# Antibody mutations against a staphylococcal DUF3168 protein

The target is a DUF3168 domain-containing protein from Staphylococcus.

Target sequence: MQSAQFQLFNYIFKQVSALGVPVITMRDYHDDVPYPFVMIQSMTDDEHKATFDSYTGRPSATLHIWGLDDDRGAHDALYMQVHNILSDDIALDGYTLFNAQINTNVSDNDTTEQTLIHTTINVEYDAH

Starting antibody Fv, each chain numbered sequentially: VH: QVHLVQSGSELKKPGASVKVSCKASGYIFTEESMKWVRQAPGQGLEWMGWILPEYEIPAYAQGFTGRFVFSLDTSVDTAFLEISSLKTEDTGIYYCATVLSSIDLETWKIKSYKDVWGRGTLVTVSS VL: QSVLTQPPSASGTPGQSVNISCSGSSSLLGKRGVYWYQQLPGTAPKLLIYRTNKRPSGVPDRFSGSKSDTSASLAISGLRSEDEADYYCATIVNPRRFKLFGGGTKLTVL

Predicted starting complex, target first:
Amino acid sequence: MQSAQFQLFNYIFKQVSALGVPVITMRDYHDDVPYPFVMIQSMTDDEHKATFDSYTGRPSATLHIWGLDDDRGAHDALYMQVHNILSDDIALDGYTLFNAQINTNVSDNDTTEQTLIHTTINVEYDAH
Amino acid sequence: QVHLVQSGSELKKPGASVKVSCKASGYIFTEESMKWVRQAPGQGLEWMGWILPEYEIPAYAQGFTGRFVFSLDTSVDTAFLEISSLKTEDTGIYYCATVLSSIDLETWKIKSYKDVWGRGTLVTVSS
Amino acid sequence: QSVLTQPPSASGTPGQSVNISCSGSSSLLGKRGVYWYQQLPGTAPKLLIYRTNKRPSGVPDRFSGSKSDTSASLAISGLRSEDEADYYCATIVNPRRFKLFGGGTKLTVL
């Protein structure tokens, strides 16, 4: 049985990929990935009491949506689709994730030759 | 230093299977995607797809979604390409490759960029 | 059209410059970076240019890249006999982030 954090990553990767946009990890940021795309930054769960009969952590993820500033409506639409995926209760193998707590930050990024919209999404779940 | 060490040449008959290995060293294997590239004799490069080792999520390019399977063994930092039901047109050199980079997380600029390739594994399929 | 087109061959003399072209549709090249690979005879490919005009560490500055909406170019100045190789352009295509390679250009240094 894989950890809740590992299963959460796979779940998000699969669900967001189904939206038809590129999905990458931090290590793939160096690729010239066509905009818009989603990057999943796996967060380490808080240290968990490794017991043979229970898990009591709060699985979490940070996602980044990168897009061009010339179509903010399309960026917002993609954000809403991702947000909807993250908001659902999630049934994993040996875990149920619920009560999603989502925080979003949107900023402009001018460090490239194009101005980009950078949306950062943090989500945490309760688990049992 | 970073190395990708591929298994040796293979000579097979049509209908057989082959499993090419690619052993990684010098970087954190589970944090880098492994790419596979084919080159038929006298032909150009053809992207086969990639696998994300930490989460074992493969993706296959068009034309590689059937008989080609990417897998890995993270206990020995090794990626595998398996080709089943071999055909003569599968003859070629199969490369594994990865990219290492560093990123400034305050500016999101790429600070360094390096590709690493295996030497290639020649698979010959002939009657 | 999801094709990158390169001339099958190019040639130059030692000390001169050569450009190797890579053509594609604006939907393919317009807002995407271009990668250039060198493949010396009997060896694995080596990345020369990433993101259109950037060089990895260890690649000499006599290799340079540029792009327009429908064309990319690898420029090699100060040609040397060891530059005789196959050269491939590539770009990344959605949604699975696969690289699409051009057909390759065989460079001969006379």
């Amino acid at each position: 049985m894989q950890s809740a954090q590992f299963q959460l990553f796979n779940y998000i990767f699969k669900q967001v990929s189904a939206l038809g946009v590129p999905v990458i990890t931090m290590r793939d940021y160096h690729d010239d990935v066509p905009y818009p795309f989603v990057m999943i930054q796996s967060m380490t769960d808080d240290e968990h009491k490794a017991t043979f009969d229970s898990y009591t952590g709060r699985p979490s993820a940070t996602l980044h949506i990168w897009g061009l500033d010339d179509d903010r409506g399309a960026h917002d639409a993609l954000y809403m689709q991702v947000h909807n995926i993250l908001s659902d209760d999630i049934a994993l193998d040996g875990y149920t994730l619920f009560n999603a707590q989502i925080n979003t930050n949107v900023s402009d990024n001018d460090t490239t030759e194009q101005t980009l919209i950078h949306t950062t999404i943090n989500v945490e779940y309760d688990a049992h | 230093q970073v190395h990708l060490v591929q298994s040796g040449s293979e000579l097979k008959k049509p209908g057989a299977s082959v499993k090419v290995s690619c052993k990684a060293s010098g970087y954190i294997f589970t944090e880098e995607s492994m790419k596979w590239v084919r080159q038929a004799p006298g032909q150009g490069l053809e992207w086969m797809g990639w696998i994300l080792p930490e989460y074992e999520i493969p993706a296959y390019a068009q034309g590689f979604t059937g008989r080609f399977v990417f897998s890995l063994d993270t206990s020995v930092d090794t990626a595998f390409l398996e080709i089943s039901s071999l055909k003569t047109e599968d003859t070629g050199i199969y490369y594994c490759a990865t990219v290492l980079s560093s990123i400034d997380l305050e500016t999101w600029k790429i600070k360094s960029y390096k590709d690493v390739w295996g030497r290639g594994t020649l698979v010959t399929v002939s009657s | 059209q999801s094709v990158l087109t390169q001339p099958p061959s190019a040639s130059g003399t030692p000390g001169q410059s050569v450009n190797i072209s890579c053509s594609g549709s604006s939907s393919l090249l317009g807002k995407r970076g271009v990668y250039w690979y060198q493949q010396l005879p009997g060896t694995a490919p080596k990345l020369l240019i990433y993101r259109t005009n950037k060089r990895p560490s260890g690649v000499p500055d006599r290799f340079s890249g540029s792009k327009s909406d429908t064309s990319a170019s690898l420029a090699i100045s100060g040609l040397r006999s060891e530059d005789e190789a196959d050269y491939y352009c590539a770009t990344i295509v959605n949604p699975r982030r696969f690289k699409l390679f051009g057909g390759g250009t065989k460079l001969t240094v006379l």

All structures and mutation effects here come from computation, not from experiment.

## The heavy-chain loops

Problem: With heavy-chain Leu52Phe, Tyr55Glu, Ile57Val and Ile103Pro, does the antibody still hold the target as well?

Solution: No, it is predicted to hold less well, and the starting design remains the incumbent. Originally, Leu52 grazes target Thr25, Tyr55 lies against Phe6 and Phe9 and hydrogen-bonds to Ser42, Ile57 meets Phe13, and Ile103 meets Tyr29. The variant cannot be placed reliably. A charge beside the phenylalanines may be costly, but no mutation is tested alone.

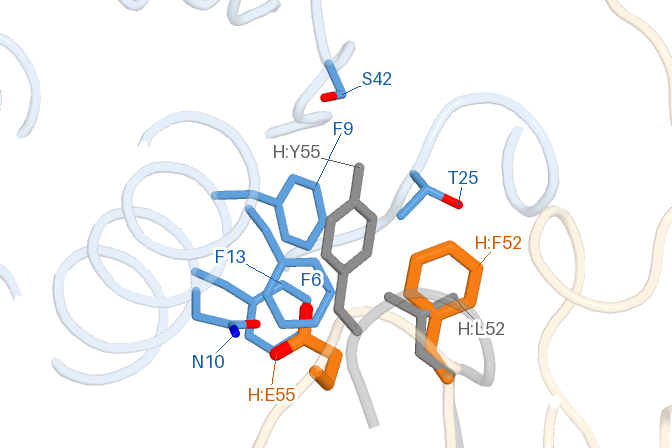
Heavy-chain Tyr55Glu and Leu52Phe, overlaid on the earlier pose near target Phe6, Phe9 and Thr25, with old side chains gray, new ones orange and target residues blue. Each close-up shows one of several predicted models, with close polar atoms joined by dashes; only those that persist from model to model count as bonds in the text.

Problem: Heavy-chain Ile28Thr and Lys109Asn: gain, loss or wash?

Solution: A predicted wash, so neither is kept. Position 28 has no lasting target contact either way. Asn109 gives up the lysine's packing on target Thr111, which appears dispensable.

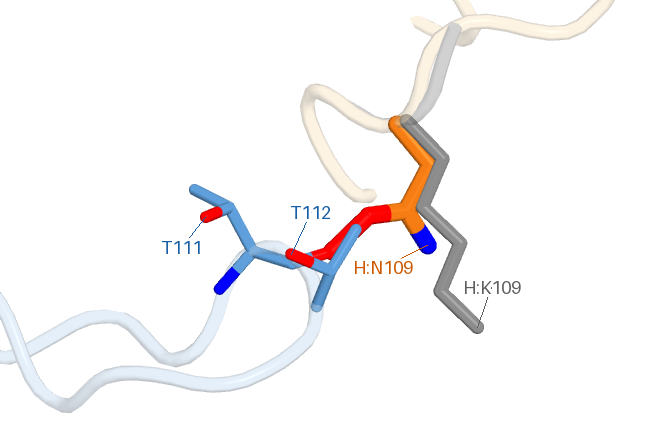
Heavy-chain Lys109Asn with target Thr111 and Thr112.

Problem: Is binding up, down or flat after heavy-chain Glu32Leu?

Solution: Down, in the prediction, and the incumbent stays. Glu32 rests against target Arg27 and forms a salt bridge with it. Leucine cannot pair with that charge, which may explain why the variant has no dependable pose.

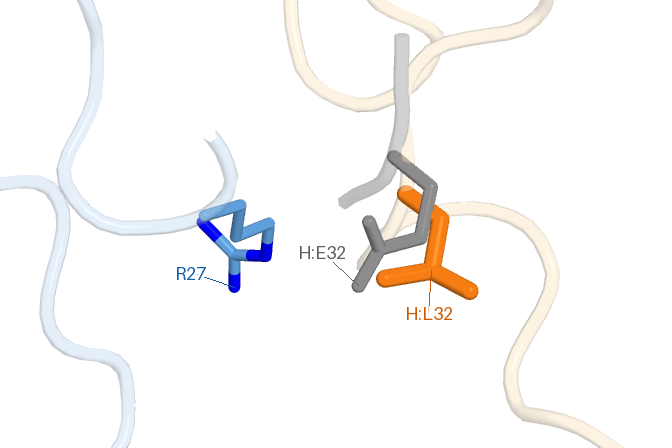
Heavy-chain Glu32Leu with target Arg27.

## The light-chain loops

Problem: Does the variant with light-chain Gly33Ala and Pro95Val keep its grip?

Solution: Yes, the predicted grip improves, making this the incumbent. Ala33 preserves glycine's backbone hydrogen bond to target Asp32 and adds packing there. Pro95 only brushed target Pro22, whereas Val95 nestles against both Val21 and Pro22. Light-chain Asn94 loses touch with target Pro34. Added nonpolar contact plausibly helps, though either mutation could be responsible.

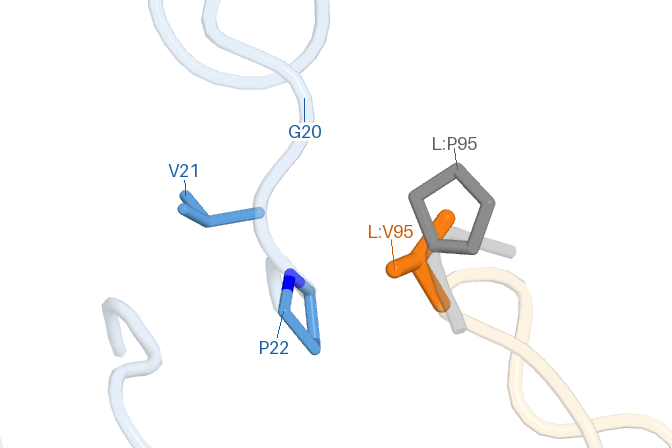
Light-chain Pro95Val with target Val21 and Pro22.

## Around target residues 26 to 29

Problem: Is heavy-chain Leu105Pro a gain, a loss or a wash?

Solution: A computed loss, and it is dropped. Leu105, in CDR-H3, lies against target Met26 and Glu47, while proline holds neither. Heavy-chain Glu54 also loses hydrogen bonds to target Ser42 and Thr44. Proline probably lacks the reach, and may also distort the loop.

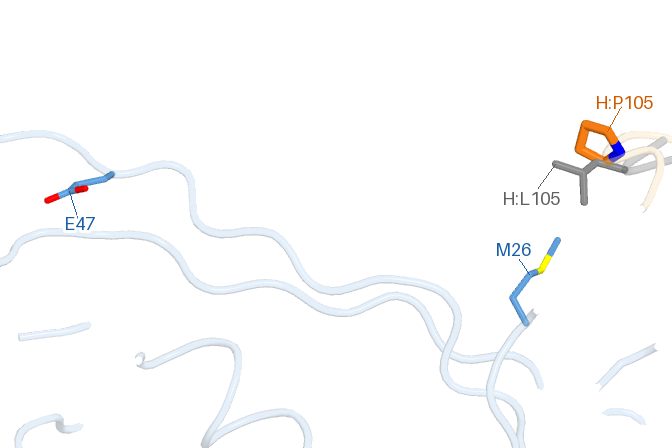
Heavy-chain Leu105Pro with target Met26 and Glu47.

Problem: Up, down or flat after heavy-chain Ser33Tyr and Ile103Leu?

Solution: Predicted binding is down, so the incumbent stands. Tyr33 retains serine's hydrogen bond to target Asp28 and adds packing, while Leu103, like isoleucine, meets target Tyr29. Elsewhere, heavy-chain Leu52, Leu105 and Thr107 lose contacts with target Thr25, Glu47 and Thr111, respectively. The new shapes may fit locally while displacing other parts of the loops.

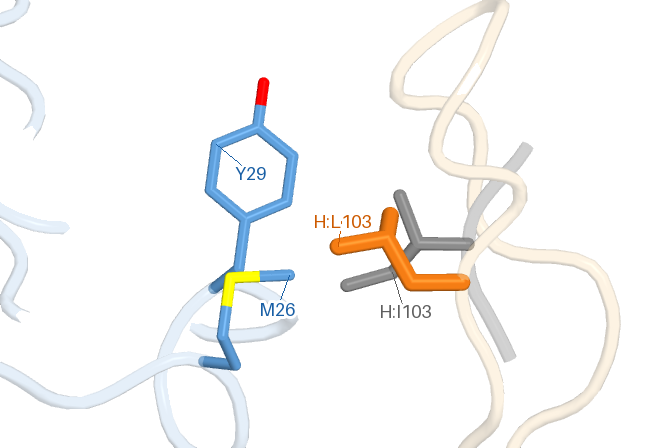
Heavy-chain Ile103Leu with target Met26 and Tyr29.

## The light chain and the acidic loop

Problem: Does the antibody hold on as well with heavy-chain Pro53Val and light-chain Arg96Gln, Arg97Leu and Phe98Ile?

Solution: Yes, it is predicted to hold far better, and all four enter the incumbent. Positions 53, 96 and 98 make no stable target contact before or after. Arg97 formed salt bridges with target Asp28 and Asp31 and packed on Ile24, Asp28 and Val33; Leu97 keeps only Val33. Light-chain Tyr35 gains a hydrogen bond to target Asp31, while heavy-chain Ser33 lets go of target Asp28 and Leu105 of Glu47.

These contacts do not explain so large a gain. Loop shape or a lower cost of burying charge may matter, but no single mutation can be credited.

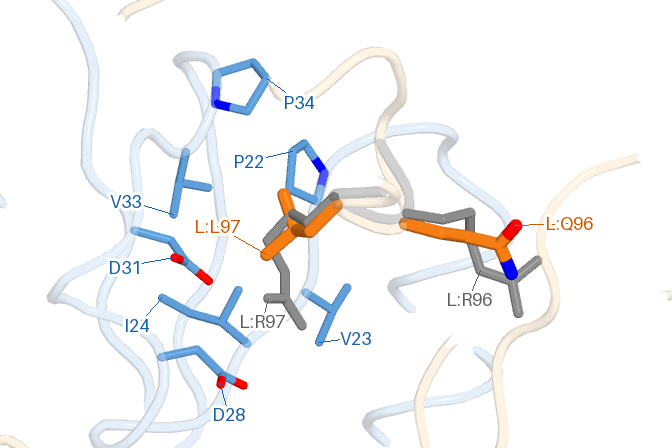
Light-chain Arg97Leu and Arg96Gln with target Ile24, Asp28, Asp31 and Val33.

Problem: What does light-chain Arg32Ile bring: gain, loss or wash?

Solution: A predicted loss, and arginine stays. In CDR-L1, Arg32 binds target Asp32 through a salt bridge and a hydrogen bond to its backbone, and leans on Pro34. Isoleucine keeps only the Pro34 contact. Light-chain Leu97 newly reaches target Pro22, apparently too little to replace those polar bonds.

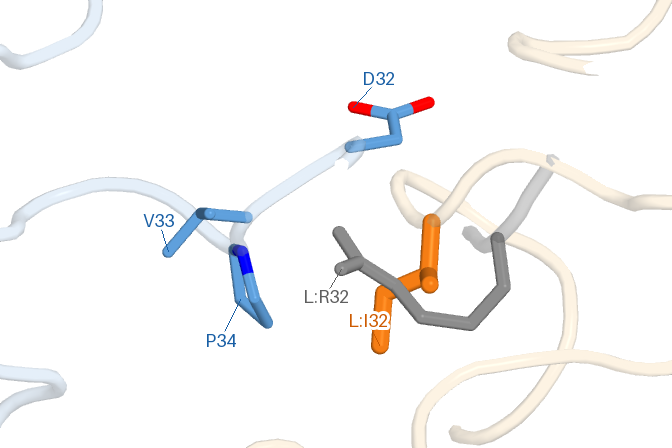
Light-chain Arg32Ile with target Asp32 and Pro34.

## The tip of CDR-H3

Problem: Which way does binding go with heavy-chain Thr107Trp?

Solution: It is computed to stay flat, leaving the incumbent unchanged. Threonine just skims target Asn109, and tryptophan finds no consistent partner, although heavy-chain Leu105 regains target Glu47. A large ring seems to offer little without a surface to cover.

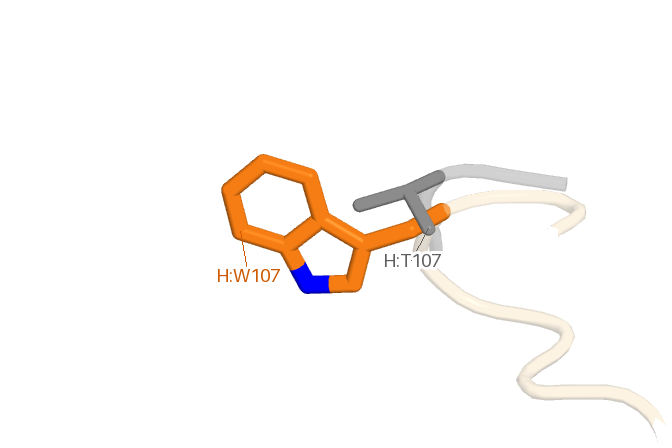
Heavy-chain Thr107Trp, with no target residue close enough to draw.

## The aromatic helix and the His30 loop

Problem: Is the hold as good with heavy-chain Glu31Thr, Glu32Asp and Tyr55Ile plus light-chain Arg51Leu?

Solution: No, the modelled hold is weaker, and none is kept. Glu31 had a salt bridge to target Arg27 and packed on Thr44; threonine hardly reaches either. Asp32 sits against Arg27, which Glu32 by now only grazed. Ile55 trades tyrosine's contacts with target Phe6 and Phe9 for Phe9, Asn10 and Phe13, and its neighbours shift too. Light-chain Leu51 packs on target Asp32 but forfeits arginine's hydrogen bonds to the backbone of Tyr29, His30 and Asp31. The lost polar bonds are plausible causes, though not isolated ones.

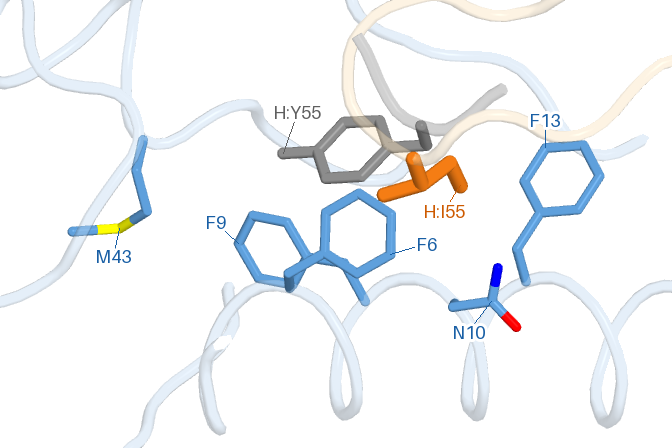
Heavy-chain Tyr55Ile with target Phe6, Phe9, Asn10 and Phe13.

Problem: Gain, loss or wash for heavy-chain Ile110Glu?

Solution: A wash in the model, so isoleucine remains. Both side chains rest on target His30. Heavy-chain Ser101 and Ser102 gain hydrogen bonds to the target and Ile103 reaches His30, while Val99 leaves it and light-chain Arg51 loses its bonds to target Tyr29 and Asp31. These changes seem to cancel.

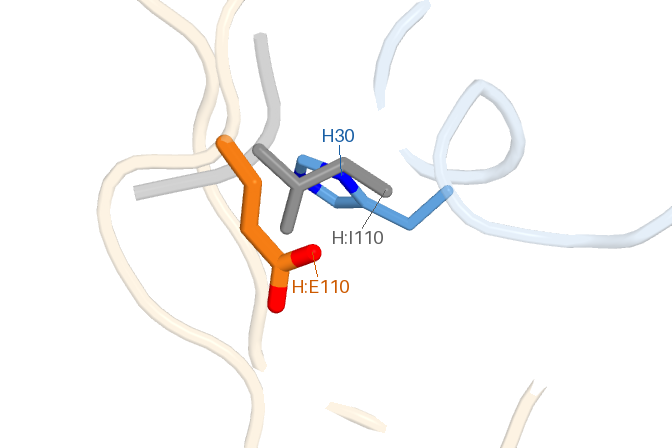
Heavy-chain Ile110Glu with target His30.

Problem: Does heavy-chain Leu52Val send binding up, down or nowhere?

Solution: Down, by prediction, and the incumbent stays. Leu52, in CDR-H2, now spans target Phe9 and Thr25. Valine, one carbon shorter, only brushes Thr25. Heavy-chain Ser33 recovers its hydrogen bond to target Asp28, but that apparently cannot offset the lost packing.

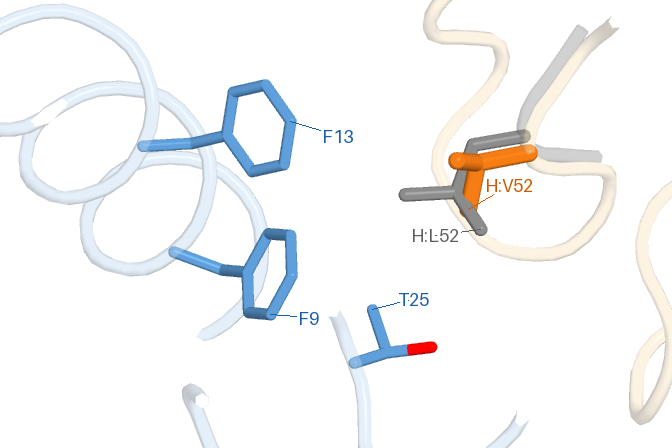
Heavy-chain Leu52Val with target Phe9, Phe13 and Thr25.

Problem: Does the variant with heavy-chain Tyr113Gln and light-chain Arg32Lys hold on as firmly?

Solution: No, it is expected to hold less firmly and is set aside. Gln113 keeps tyrosine's packing on target His30 and adds a hydrogen bond to its backbone. Lys32, despite its charge, loses arginine's contacts with target Asp32 and Pro34. Light-chain Ala33 and Arg51 also lose hydrogen bonds to that loop. Together with Arg32Ile, this suggests that arginine's reach and multiple hydrogen-bond donors matter, though Gln113 may share the blame.

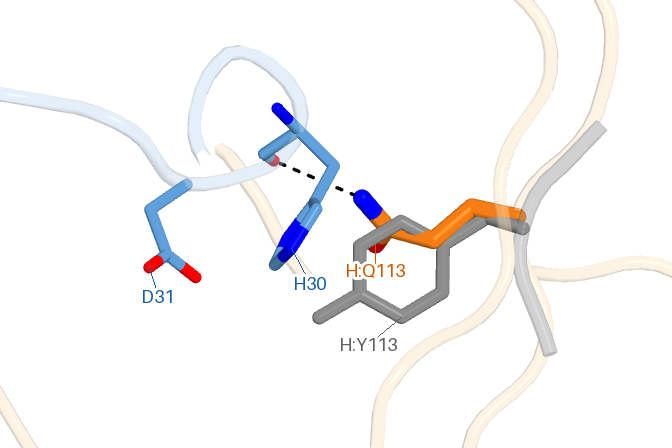
Heavy-chain Tyr113Gln with target His30 and Asp31.

## The flanks of CDR-H3

Problem: Is heavy-chain Leu105Lys a gain, a loss or a wash?

Solution: A predicted wash, and leucine is retained. Lysine also lies against target Met26 and adds a hydrogen bond to the backbone of Asp45, while heavy-chain Trp108 loses its backbone bond to target Tyr29. Lysine's long hydrocarbon stem can apparently stand in for leucine where proline could not.

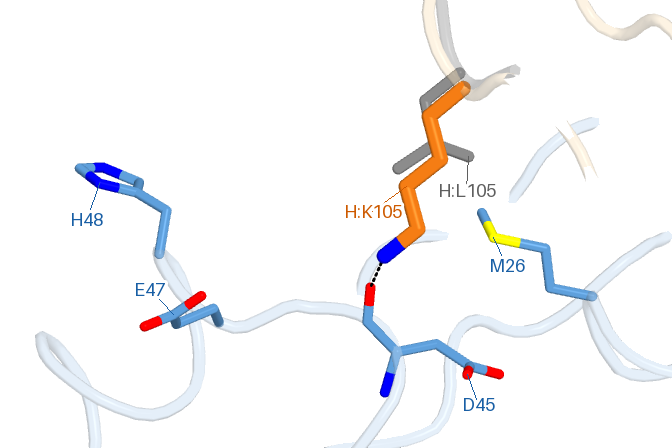
Heavy-chain Leu105Lys with target Met26 and Asp45.

Problem: Up, down or flat after heavy-chain Tyr113Val?

Solution: Predicted binding is up, and this variant becomes the incumbent. Valine keeps the contact with target His30, and heavy-chain Ile110 now also reaches target Tyr29. A compact side chain may let the loop settle closer.

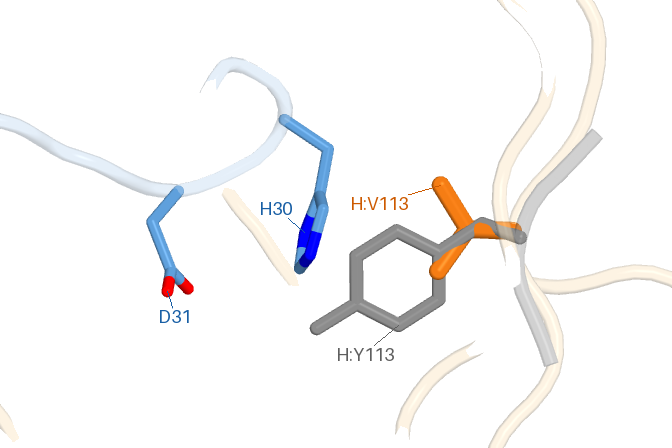
Heavy-chain Tyr113Val with target His30 and Asp31.

## What this target wants

The best design carries heavy-chain Pro53Val and Tyr113Val with light-chain Gly33Ala, Pro95Val, Arg96Gln, Arg97Leu and Phe98Ile. It is predicted to bind far better than the starting antibody.

Final sequence: VH: QVHLVQSGSELKKPGASVKVSCKASGYIFTEESMKWVRQAPGQGLEWMGWILVEYEIPAYAQGFTGRFVFSLDTSVDTAFLEISSLKTEDTGIYYCATVLSSIDLETWKIKSVKDVWGRGTLVTVSS VL: QSVLTQPPSASGTPGQSVNISCSGSSSLLGKRAVYWYQQLPGTAPKLLIYRTNKRPSGVPDRFSGSKSDTSASLAISGLRSEDEADYYCATIVNVQLIKLFGGGTKLTVL

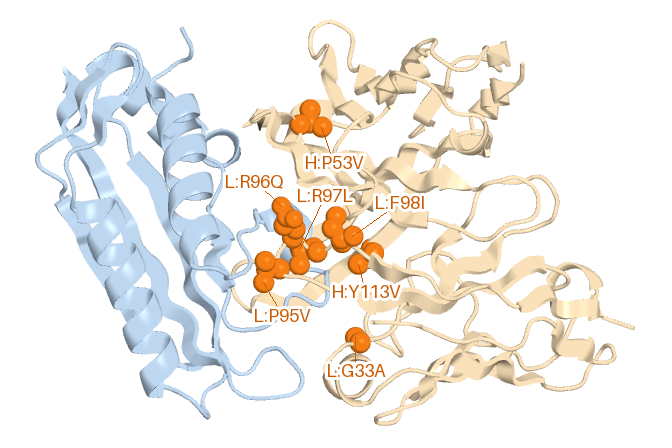
The final complex, with the target pale blue, the antibody pale orange and side chains that differ from the start as orange spheres.

The predictions favor nonpolar cover for the target's aromatic helix, supplied by heavy-chain Leu52, Tyr55 and Ile57 over Phe6, Phe9 and Phe13. Heavy-chain Trp108, never mutated, contacts target Met26, Tyr29, Met39, His64, Trp66 and His118. Beside it, position 105 needs enough length to reach target Met26, and valine suits position 113 against target His30.

The favored design places heavy-chain Glu31 and Glu32 by target Arg27, light-chain Arg32 on target Asp32, and light-chain Arg51 along the backbone of target residues 29 to 31. Light-chain Ala33, Val95 and Leu97 supply packing, though each arrived with other mutations.

The predictions argue against valine at heavy-chain 52, proline at 105, leucine at heavy-chain 32 and replacing light-chain Arg32. Extra bulk at heavy-chain 107 brings no computed benefit. Nor is every salt bridge worth keeping, since the largest predicted gain comes in a variant that gives up those of light-chain Arg97.